# Nanobody substitutions against a bacterial antitoxin

Target, a bacterial antitoxin: MQTFTVNEAKTQFDELIDQVQREPILITRHNSVLGVMASGQDYQAMRVFFADRLQRTLTQSAKEARSRGLTEERLKQLMADEH

Starting nanobody, numbered sequentially along its chain: QVQLQESGGGLVQPGGSLRLSCAASGSFDFIIDMGWYRQTPGNQRELVATITFIGRTKYADSLKGRFTISRENAENTVYLQMNSLKPEDTAIYYCKYRVIDSDNRLESYWGQGTQVTVSS

The two are predicted to dock like this:
């Protein structure tokens, strides 16, 4: 993805708008990302990407919670067998 | 720490095909794009192809559809399919990932490179 500094965005705004139609553009200052400019179409693609990423994260967290439950259950069983 | 591991290079005859892959180990905050670059002795690295996190691709003009970049959405892995290879494609191929870190800084990571040699 292309980057434009704040100064480049100010002085080359017409070029920025043209490039945004091809891909999202990062707006930076001192290598810090201040924002992202995107076409309406690419904005919708971003929404889909982040929704999918969130779903994968939730699925993994559910798997980890089940694993911890099974581990705790085995520990309880081992402690009970000390008798 | 992020580490990139390339694979799939090697020796191939002219007209042959190779598929390079680059996988990341460790954790990233956000990968904004991934790409492939190549370098011959005595020259600077040149862009081969890039792909953004939303799937937008860019290719060097000289490749004219012989190479295809793709990514695996779930695995943070980027691929380069190289077809109709020519001796002039002989180079070290490097993968590059660009990341926005937890401090909103733009960071770049490079692989160690994989050799592609095209000769009869």
């Amino acid at each position: 993805m292309q980057t434009f500094t704040v100064n480049e965005a100010k002085t080359q705004f017409d070029e920025l708008i043209d490039q945004v139609q091809r891909e999202p553009i990062l707006i930076t200052r001192h290598n810090s990302v201040l924002g992202v400019m995107a076409s309406g179409q690419d904005y919708q693609a971003m929404r889909v990407f982040f929704a999918d990423r969130l779903q994968r994260t939730l699925t993994q967290s559910a798997k980890e919670a089940r694993s911890r439950g099974l581990t705790e259950e085995r520990l309880k069983q081992l402690m009970a067998d000390e008798h | 720490q992020v580490q990139l591991q390339e694979s799939g290079g090697g020796l191939v005859q002219p007209g042959g095909s190779l598929r390079l892959s680059c996988a990341a180990s460790g954790s990233f905050d956000f990968i904004i794009d991934m790409g492939w670059y190549r370098q011959t002795p005595g020259n600077q690295r040149e862009l081969v192809a890039t792909i953004t996190f939303i799937g937008r691709t860019k290719y060097a003009d000289s490749l004219k559809g012989r190479f295809t970049i793709s990514r695996e959405n779930a695995e943070n892995t980027v691929y380069l399919q190289m077809n109709s290879l020519k001796p002039e494609d002989t180079a070290i191929y490097y993968c590059k990932y660009r990341v926005i870190d937890s401090d909103n800084r733009l960071e770049s990571y490079w692989g160690q490179g994989t050799q592609v040699t095209v000769s009869s």

Every structure and every effect on binding here comes from computational prediction, not measurement.

## CDR3 and the target's N-terminal region

What's the predicted binding verdict on R105Q?

Result: Indifferent, with no real change. In CDR3, Arg105 only grazes the target's His30 and Asn31, while Gln105 rests against its Ser32. The arginine seems to contribute little, and the starting design remains the current lead.

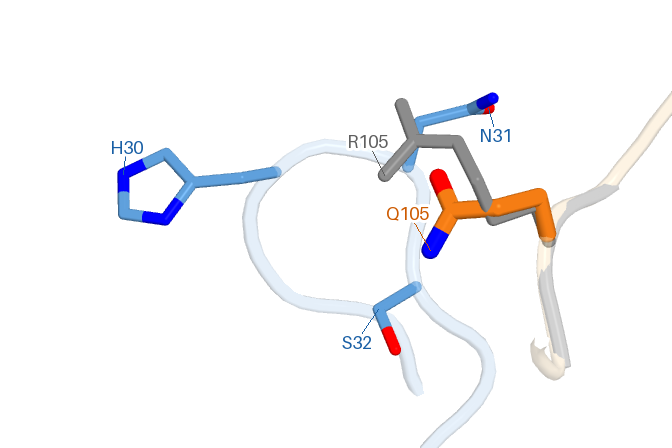
R105Q near target His30, Asn31 and Ser32, with the old side chain gray, the new one orange and the target blue. Throughout, dashed lines are the polar contacts of just the one model drawn; the text goes by what most predictions agree on, which may be fewer bonds.

Is the R98Q candidate predicted to bind worse than the current lead?

Result: No, it's better, and it becomes the lead. Arginine and glutamine at this CDR3 position both hydrogen-bond to the backbone of target Met1, so the contacts don't explain the gain. A neutral amide may suit the spot better than a long, charged side chain.

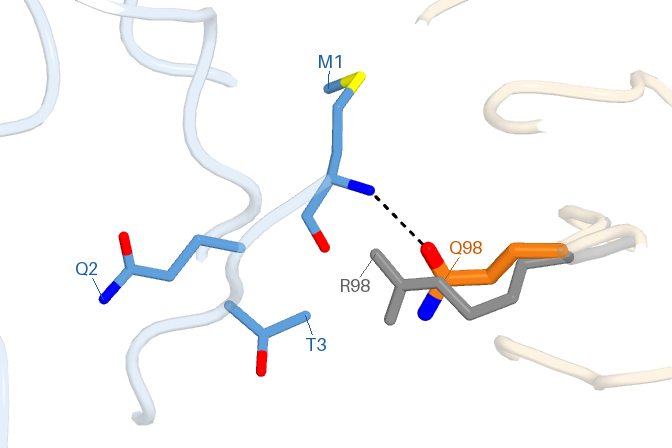
R98Q beside target Met1, Gln2 and Thr3.

## CDR1, CDR2 and the hydrophobic patch

Would F53L be a predicted gain or loss for binding?

Result: A large loss, so the lead stands. Phe53 in CDR2 nestles among the target's Met1, Met46, Phe49 and Phe50, whereas leucine reaches only Phe49. Leucine is hydrophobic too, but probably lacks the broad, flat surface needed to span this patch.

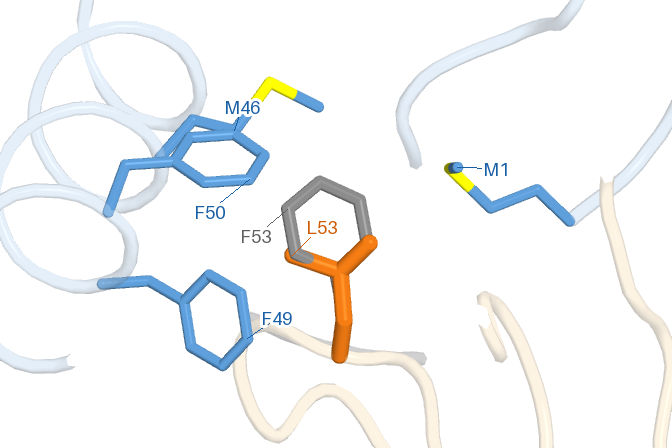
F53L with target Met1, Met46, Phe49 and Phe50.

True or false: compared with the current lead, I32T with F53V changes predicted binding very little.

Result: False; it deteriorates sharply, and the pair is dropped. In the lead, Ile32 of CDR1 touches target Leu26 and Phe53 covers the hydrophobic patch. The candidate cannot be placed reliably on the target. Both substitutions remove nonpolar surface, a plausible cause, though their effects can't be separated.

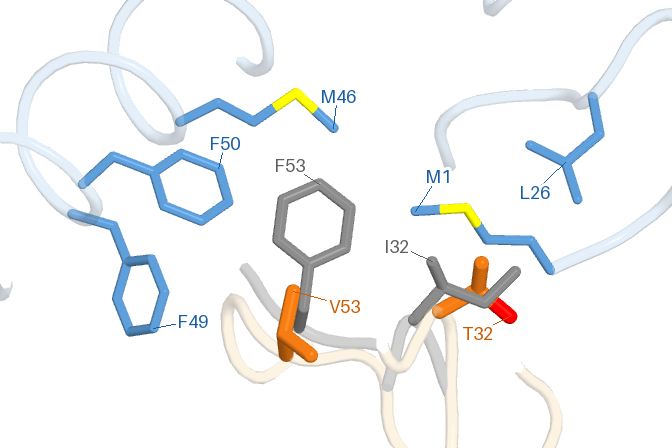
F53V and I32T with target Met1, Leu26, Met46, Phe49 and Phe50.

What's the computed verdict on F30L with I32F?

Result: Favorable, and this candidate takes the lead. In CDR1, Leu30 keeps the old phenylalanine's contacts with target Phe49 and Phe50. Where Ile32 met only target Leu26, Phe32 also reaches Met1, Pro24 and Val36. That wider nonpolar coverage may explain the gain, though neither substitution is tested alone. Meanwhile, the binder's Thr52 and Phe53 lose touch with target Met1, and Gln98 gives up its hydrogen bond there.

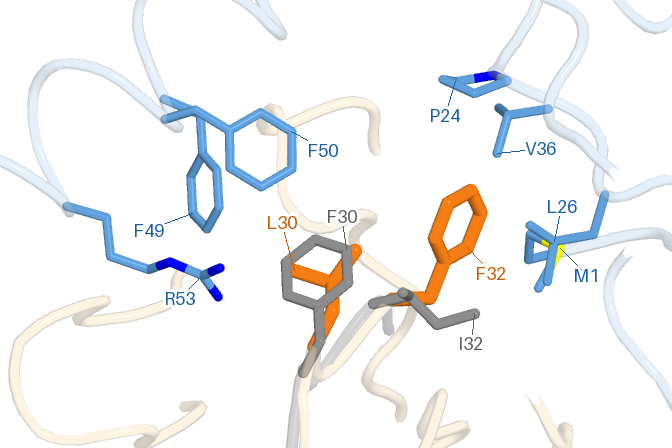
I32F and F30L with target Met1, Pro24, Leu26, Val36, Phe49 and Phe50.

## Across the binding loops

Is the Q98E candidate expected to bind worse than the current lead?

Result: Yes, worse, so Gln98 stays. Both side chains lie against target Met1, but with glutamate the binder's Phe32 slips away from target Pro24 and Val36. Since glutamine outperforms both arginine and glutamate, this position appears to prefer no charge.

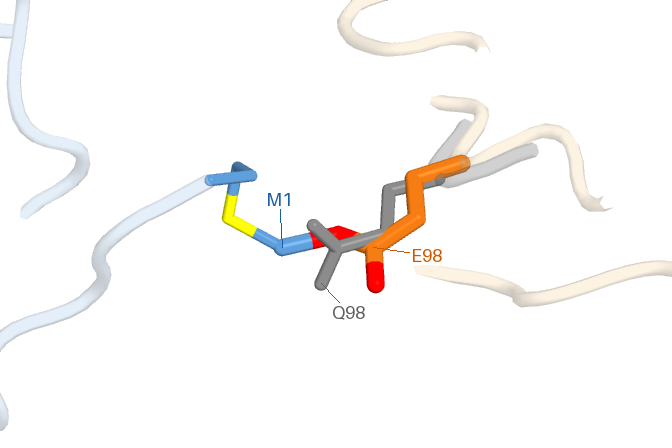
Q98E next to target Met1.

Would D29F, M34E, N104M and S108E together be a modelled gain or loss?

Result: A gain, and all four enter the lead. In CDR3, Met104 preserves asparagine's backbone hydrogen bond with target Val33 and adds nonpolar contact with that residue. In CDR1, Phe29 bonds to target Arg53 through its backbone, as aspartate did. Binder positions 34 and 108 make no lasting contact before or after. Met104 offers the most visible explanation, but the credit belongs to the group.

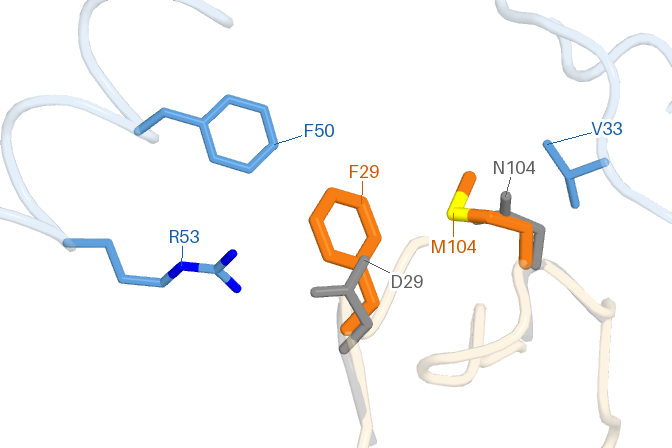
N104M and D29F with target Val33, Phe50 and Arg53.

True or false: combining F29Y, F53A, I100E and L106I barely alters predicted binding.

Result: False; it falls steeply, and none is kept. No dependable arrangement emerges for the complex. In the lead, Phe29 bonds to target Arg53, Ile100 touches target Leu26 and Val33, and Leu106 meets target Leu26 while its backbone bonds to Asn31. Removing the Phe53 ring and putting a charge at nonpolar position 100 are both plausible causes.

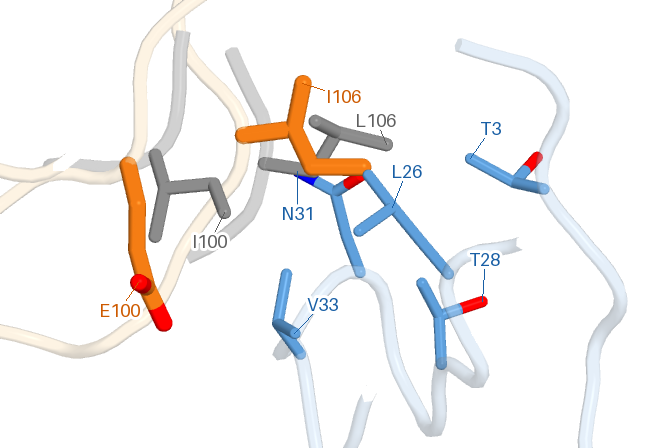
L106I and I100E with target Thr3, Leu26, Thr28, Asn31 and Val33.

What's the predicted verdict on L30K, F53W, I54Q and L106V together?

Result: Strongly unfavorable, leaving the lead unchanged. The model cannot settle on how this candidate docks. Lysine replaces a leucine that lies against target Phe49 and Phe50, and glutamine replaces an isoleucine tucked among target Pro24, Asp42, Ala45 and Met46. Polar groups may fit these sites poorly, and tryptophan may be too bulky at binder position 53. The CDR3 leucine beside target Leu26 also shrinks, so no single cause stands out.

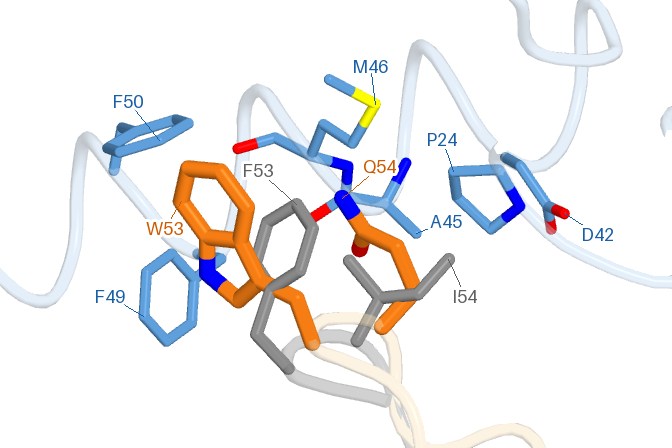
I54Q and F53W, laid onto the earlier design's pose, with target Pro24, Asp42, Ala45, Met46, Phe49 and Phe50.

Is F53L, made in the current lead, predicted to weaken binding?

Result: Yes, severely, so Phe53 stays. Leucine holds on to target Phe49 and Phe50 but loses Met46. The binder's Arg56 also parts from target Glu23, and its framework Asn73 from target Phe49. The ring seems to help seat the surrounding interface.

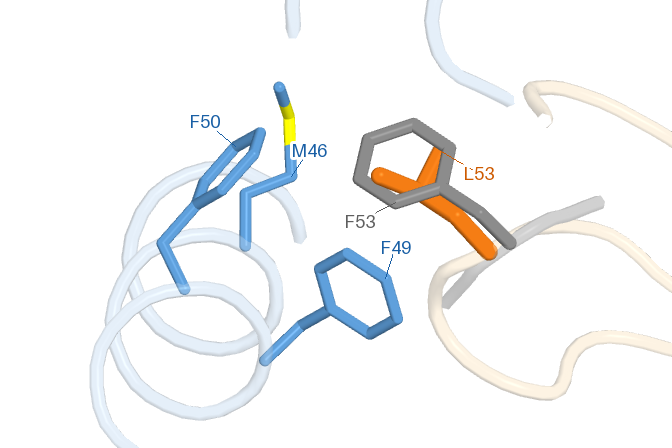
F53L with target Met46, Phe49 and Phe50.

## Around the target's Glu23, Pro24 and Leu26

Would F29Y with R56S be a computed gain or loss?

Result: A loss, and the pair is set aside. Tyr29 retains the backbone bond to target Arg53. In CDR2, however, Arg56 lies along target Glu23 and forms a salt bridge with Asp42, whereas serine merely brushes target Arg22. Losing that reach to the acidic residues is the likelier cause, though it isn't isolated.

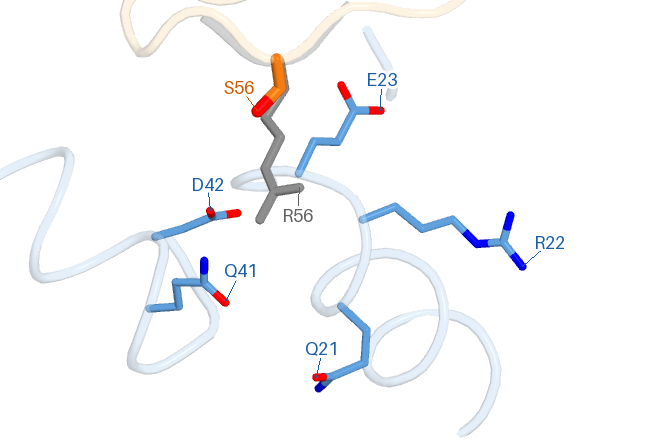
R56S with target Gln21, Arg22, Glu23, Gln41 and Asp42.

True or false: T52N, R56H, K58R and L106V together leave predicted binding much as it is.

Result: True, and the lead stays. His56 still touches target Glu23 and replaces the Asp42 salt bridge with a hydrogen bond. Arg58 preserves lysine's salt bridge to Glu23, while Asn52 only skims Glu23, which threonine rested against, and Pro24. Val106 loses target Leu26 but keeps the backbone bonds to Asn31, and Phe32 loses target Val36. Retaining the polar links may be what keeps the candidate level.

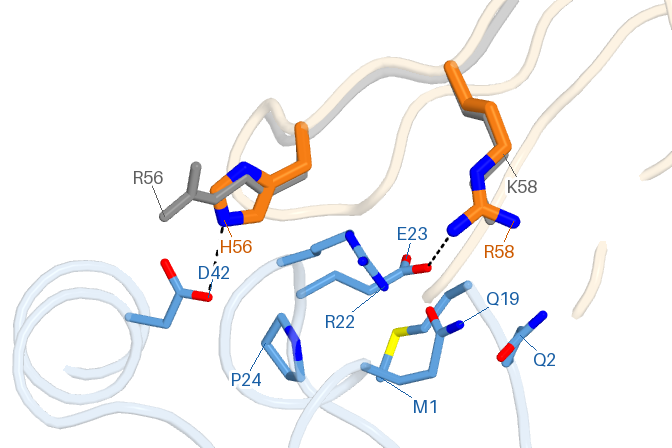
R56H and K58R with target Arg22, Glu23, Pro24 and Asp42.

What's the modelled binding verdict on F32Y?

Result: Indifferent, so Phe32 remains. Tyrosine keeps target Leu26 but trades Pro24 and Val36 for Met1. The binder's Thr52 and Phe53 also gain target Met1, its Ala74 meets target Arg56, and its Leu106 leaves target Leu26. These shifts apparently balance, suggesting either ring can serve.

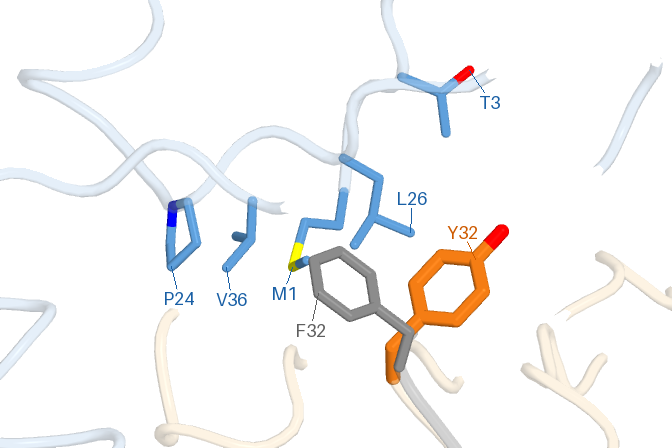
F32Y with target Met1, Thr3, Pro24, Leu26 and Val36.

Is the T52R candidate predicted to bind worse than the current lead?

Result: Yes, worse, and it is not adopted. Thr52 in CDR2 simply touches target Glu23. Arginine adds a salt bridge to it, plus contact with target Pro24 and a hydrogen bond to that residue's backbone. The binder's Arg56 and Lys96 gain contact with target Asp42 and Met1, respectively, while its Asn73 loses target Phe49. These mostly richer contacts don't explain the loss; crowding a large cation beside the binder's Arg56 and Lys58 may be costly.

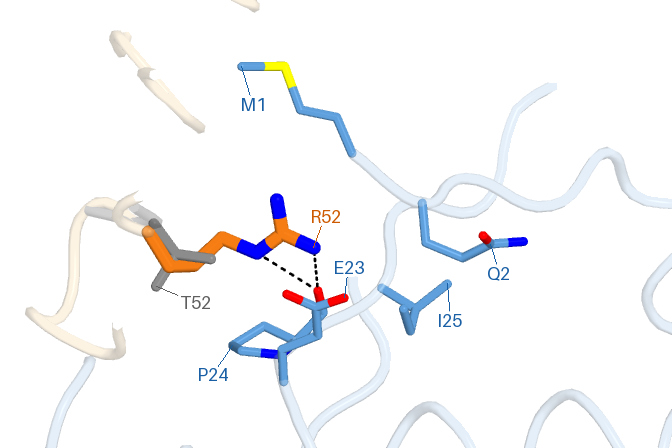
T52R with target Met1, Gln2, Glu23, Pro24 and Ile25.

Would T50V be an expected gain or loss for binding?

Result: Neither one, so the lead keeps Thr50. This CDR2 threonine makes no consistent contact, whereas valine reaches target Met1, as the binder's Thr52 now does. The salt bridge from binder Lys58 to target Glu23 disappears, perhaps offsetting the added contact.

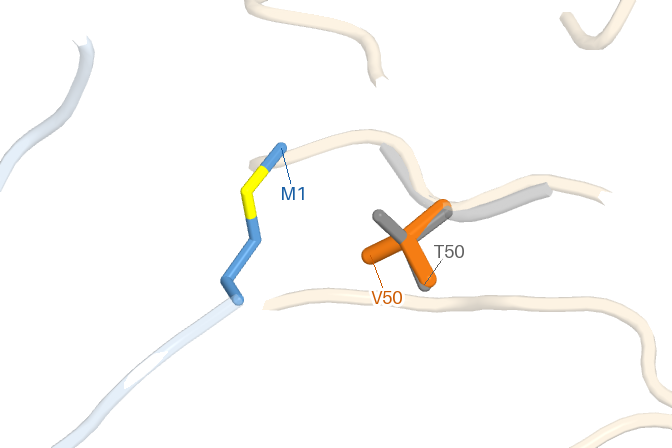
T50V beside target Met1.

True or false: F32I with K58L has little effect on computed binding.

Result: False; binding deteriorates, and neither is carried forward. Ile32 retains target Leu26 but not Pro24 or Val36, and Leu58 loses lysine's salt bridge to target Glu23. The binder's Thr52 and Phe53 pick up target Met1. Because the T50V candidate lost the same bridge without a net cost, the missing ring is the stronger suspect.

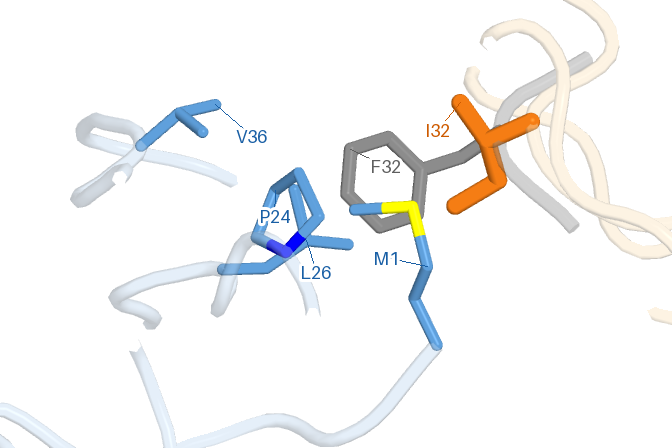
F32I with target Met1, Pro24, Leu26 and Val36.

What's the predicted verdict on F29D, F32I, I100L and M104L together?

Result: Strongly unfavorable, and the lead holds. Asp29 and Leu104 keep their backbone bonds to target Arg53 and Val33, but nonpolar contact thins. Ile32 exchanges target Pro24, Leu26 and Val36 for Met1, Leu100 loses Leu26, and Leu104 no longer presses against Val33. The binder's Thr52 and Phe53 gain target Met1, while its Arg56 and Asn73 lose target Glu23 and Phe49. Backbone bonds probably cannot compensate for the looser fit.

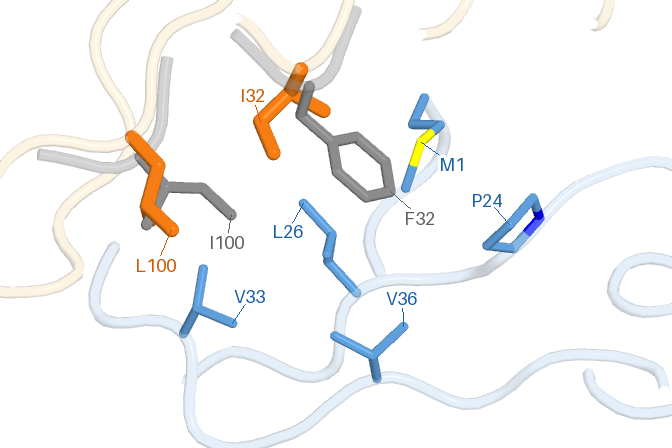
F32I and I100L with target Met1, Pro24, Leu26, Val33 and Val36.

## The whole interface

The best design carries D29F, F30L, I32F, M34E, R98Q, N104M and S108E. It is predicted to bind far better than the starting nanobody, with a confidently modelled interface.

Its sequence: QVQLQESGGGLVQPGGSLRLSCAASGSFFLIFDEGWYRQTPGNQRELVATITFIGRTKYADSLKGRFTISRENAENTVYLQMNSLKPEDTAIYYCKYQVIDSDMRLEEYWGQGTQVTVSS

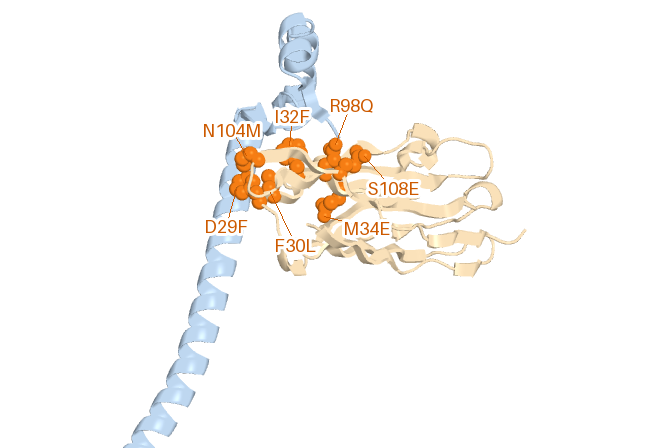
The final complex, with the target pale blue, the binder pale orange and side chains that differ from the start as orange spheres.

## What the target wants from a binder

Above all, the predictions favor phenylalanine at binder position 53, against target Met46, Phe49 and Phe50, with nonpolar Leu30 and Ile54 alongside. They also favor an aromatic ring at position 32, over target Leu26.

In CDR3, they favor neutral Gln98 beside target Met1, nonpolar Ile100 and Met104 against target Val33, and backbone hydrogen bonds from binder positions 104 and 106 to target Val33 and Asn31. In CDR2, position 56 seems to need a side chain that can bond to target Asp42, such as arginine or histidine. Binder positions 50 and 105 tolerate the substitutions tried.

The predictions argue against replacing Phe53, charging position 98 or putting arginine at 52. Less certainly, since the evidence comes from combined substitutions, they disfavor losing the ring at 32, serine at 56, and polar or charged residues at 30, 54 and 100.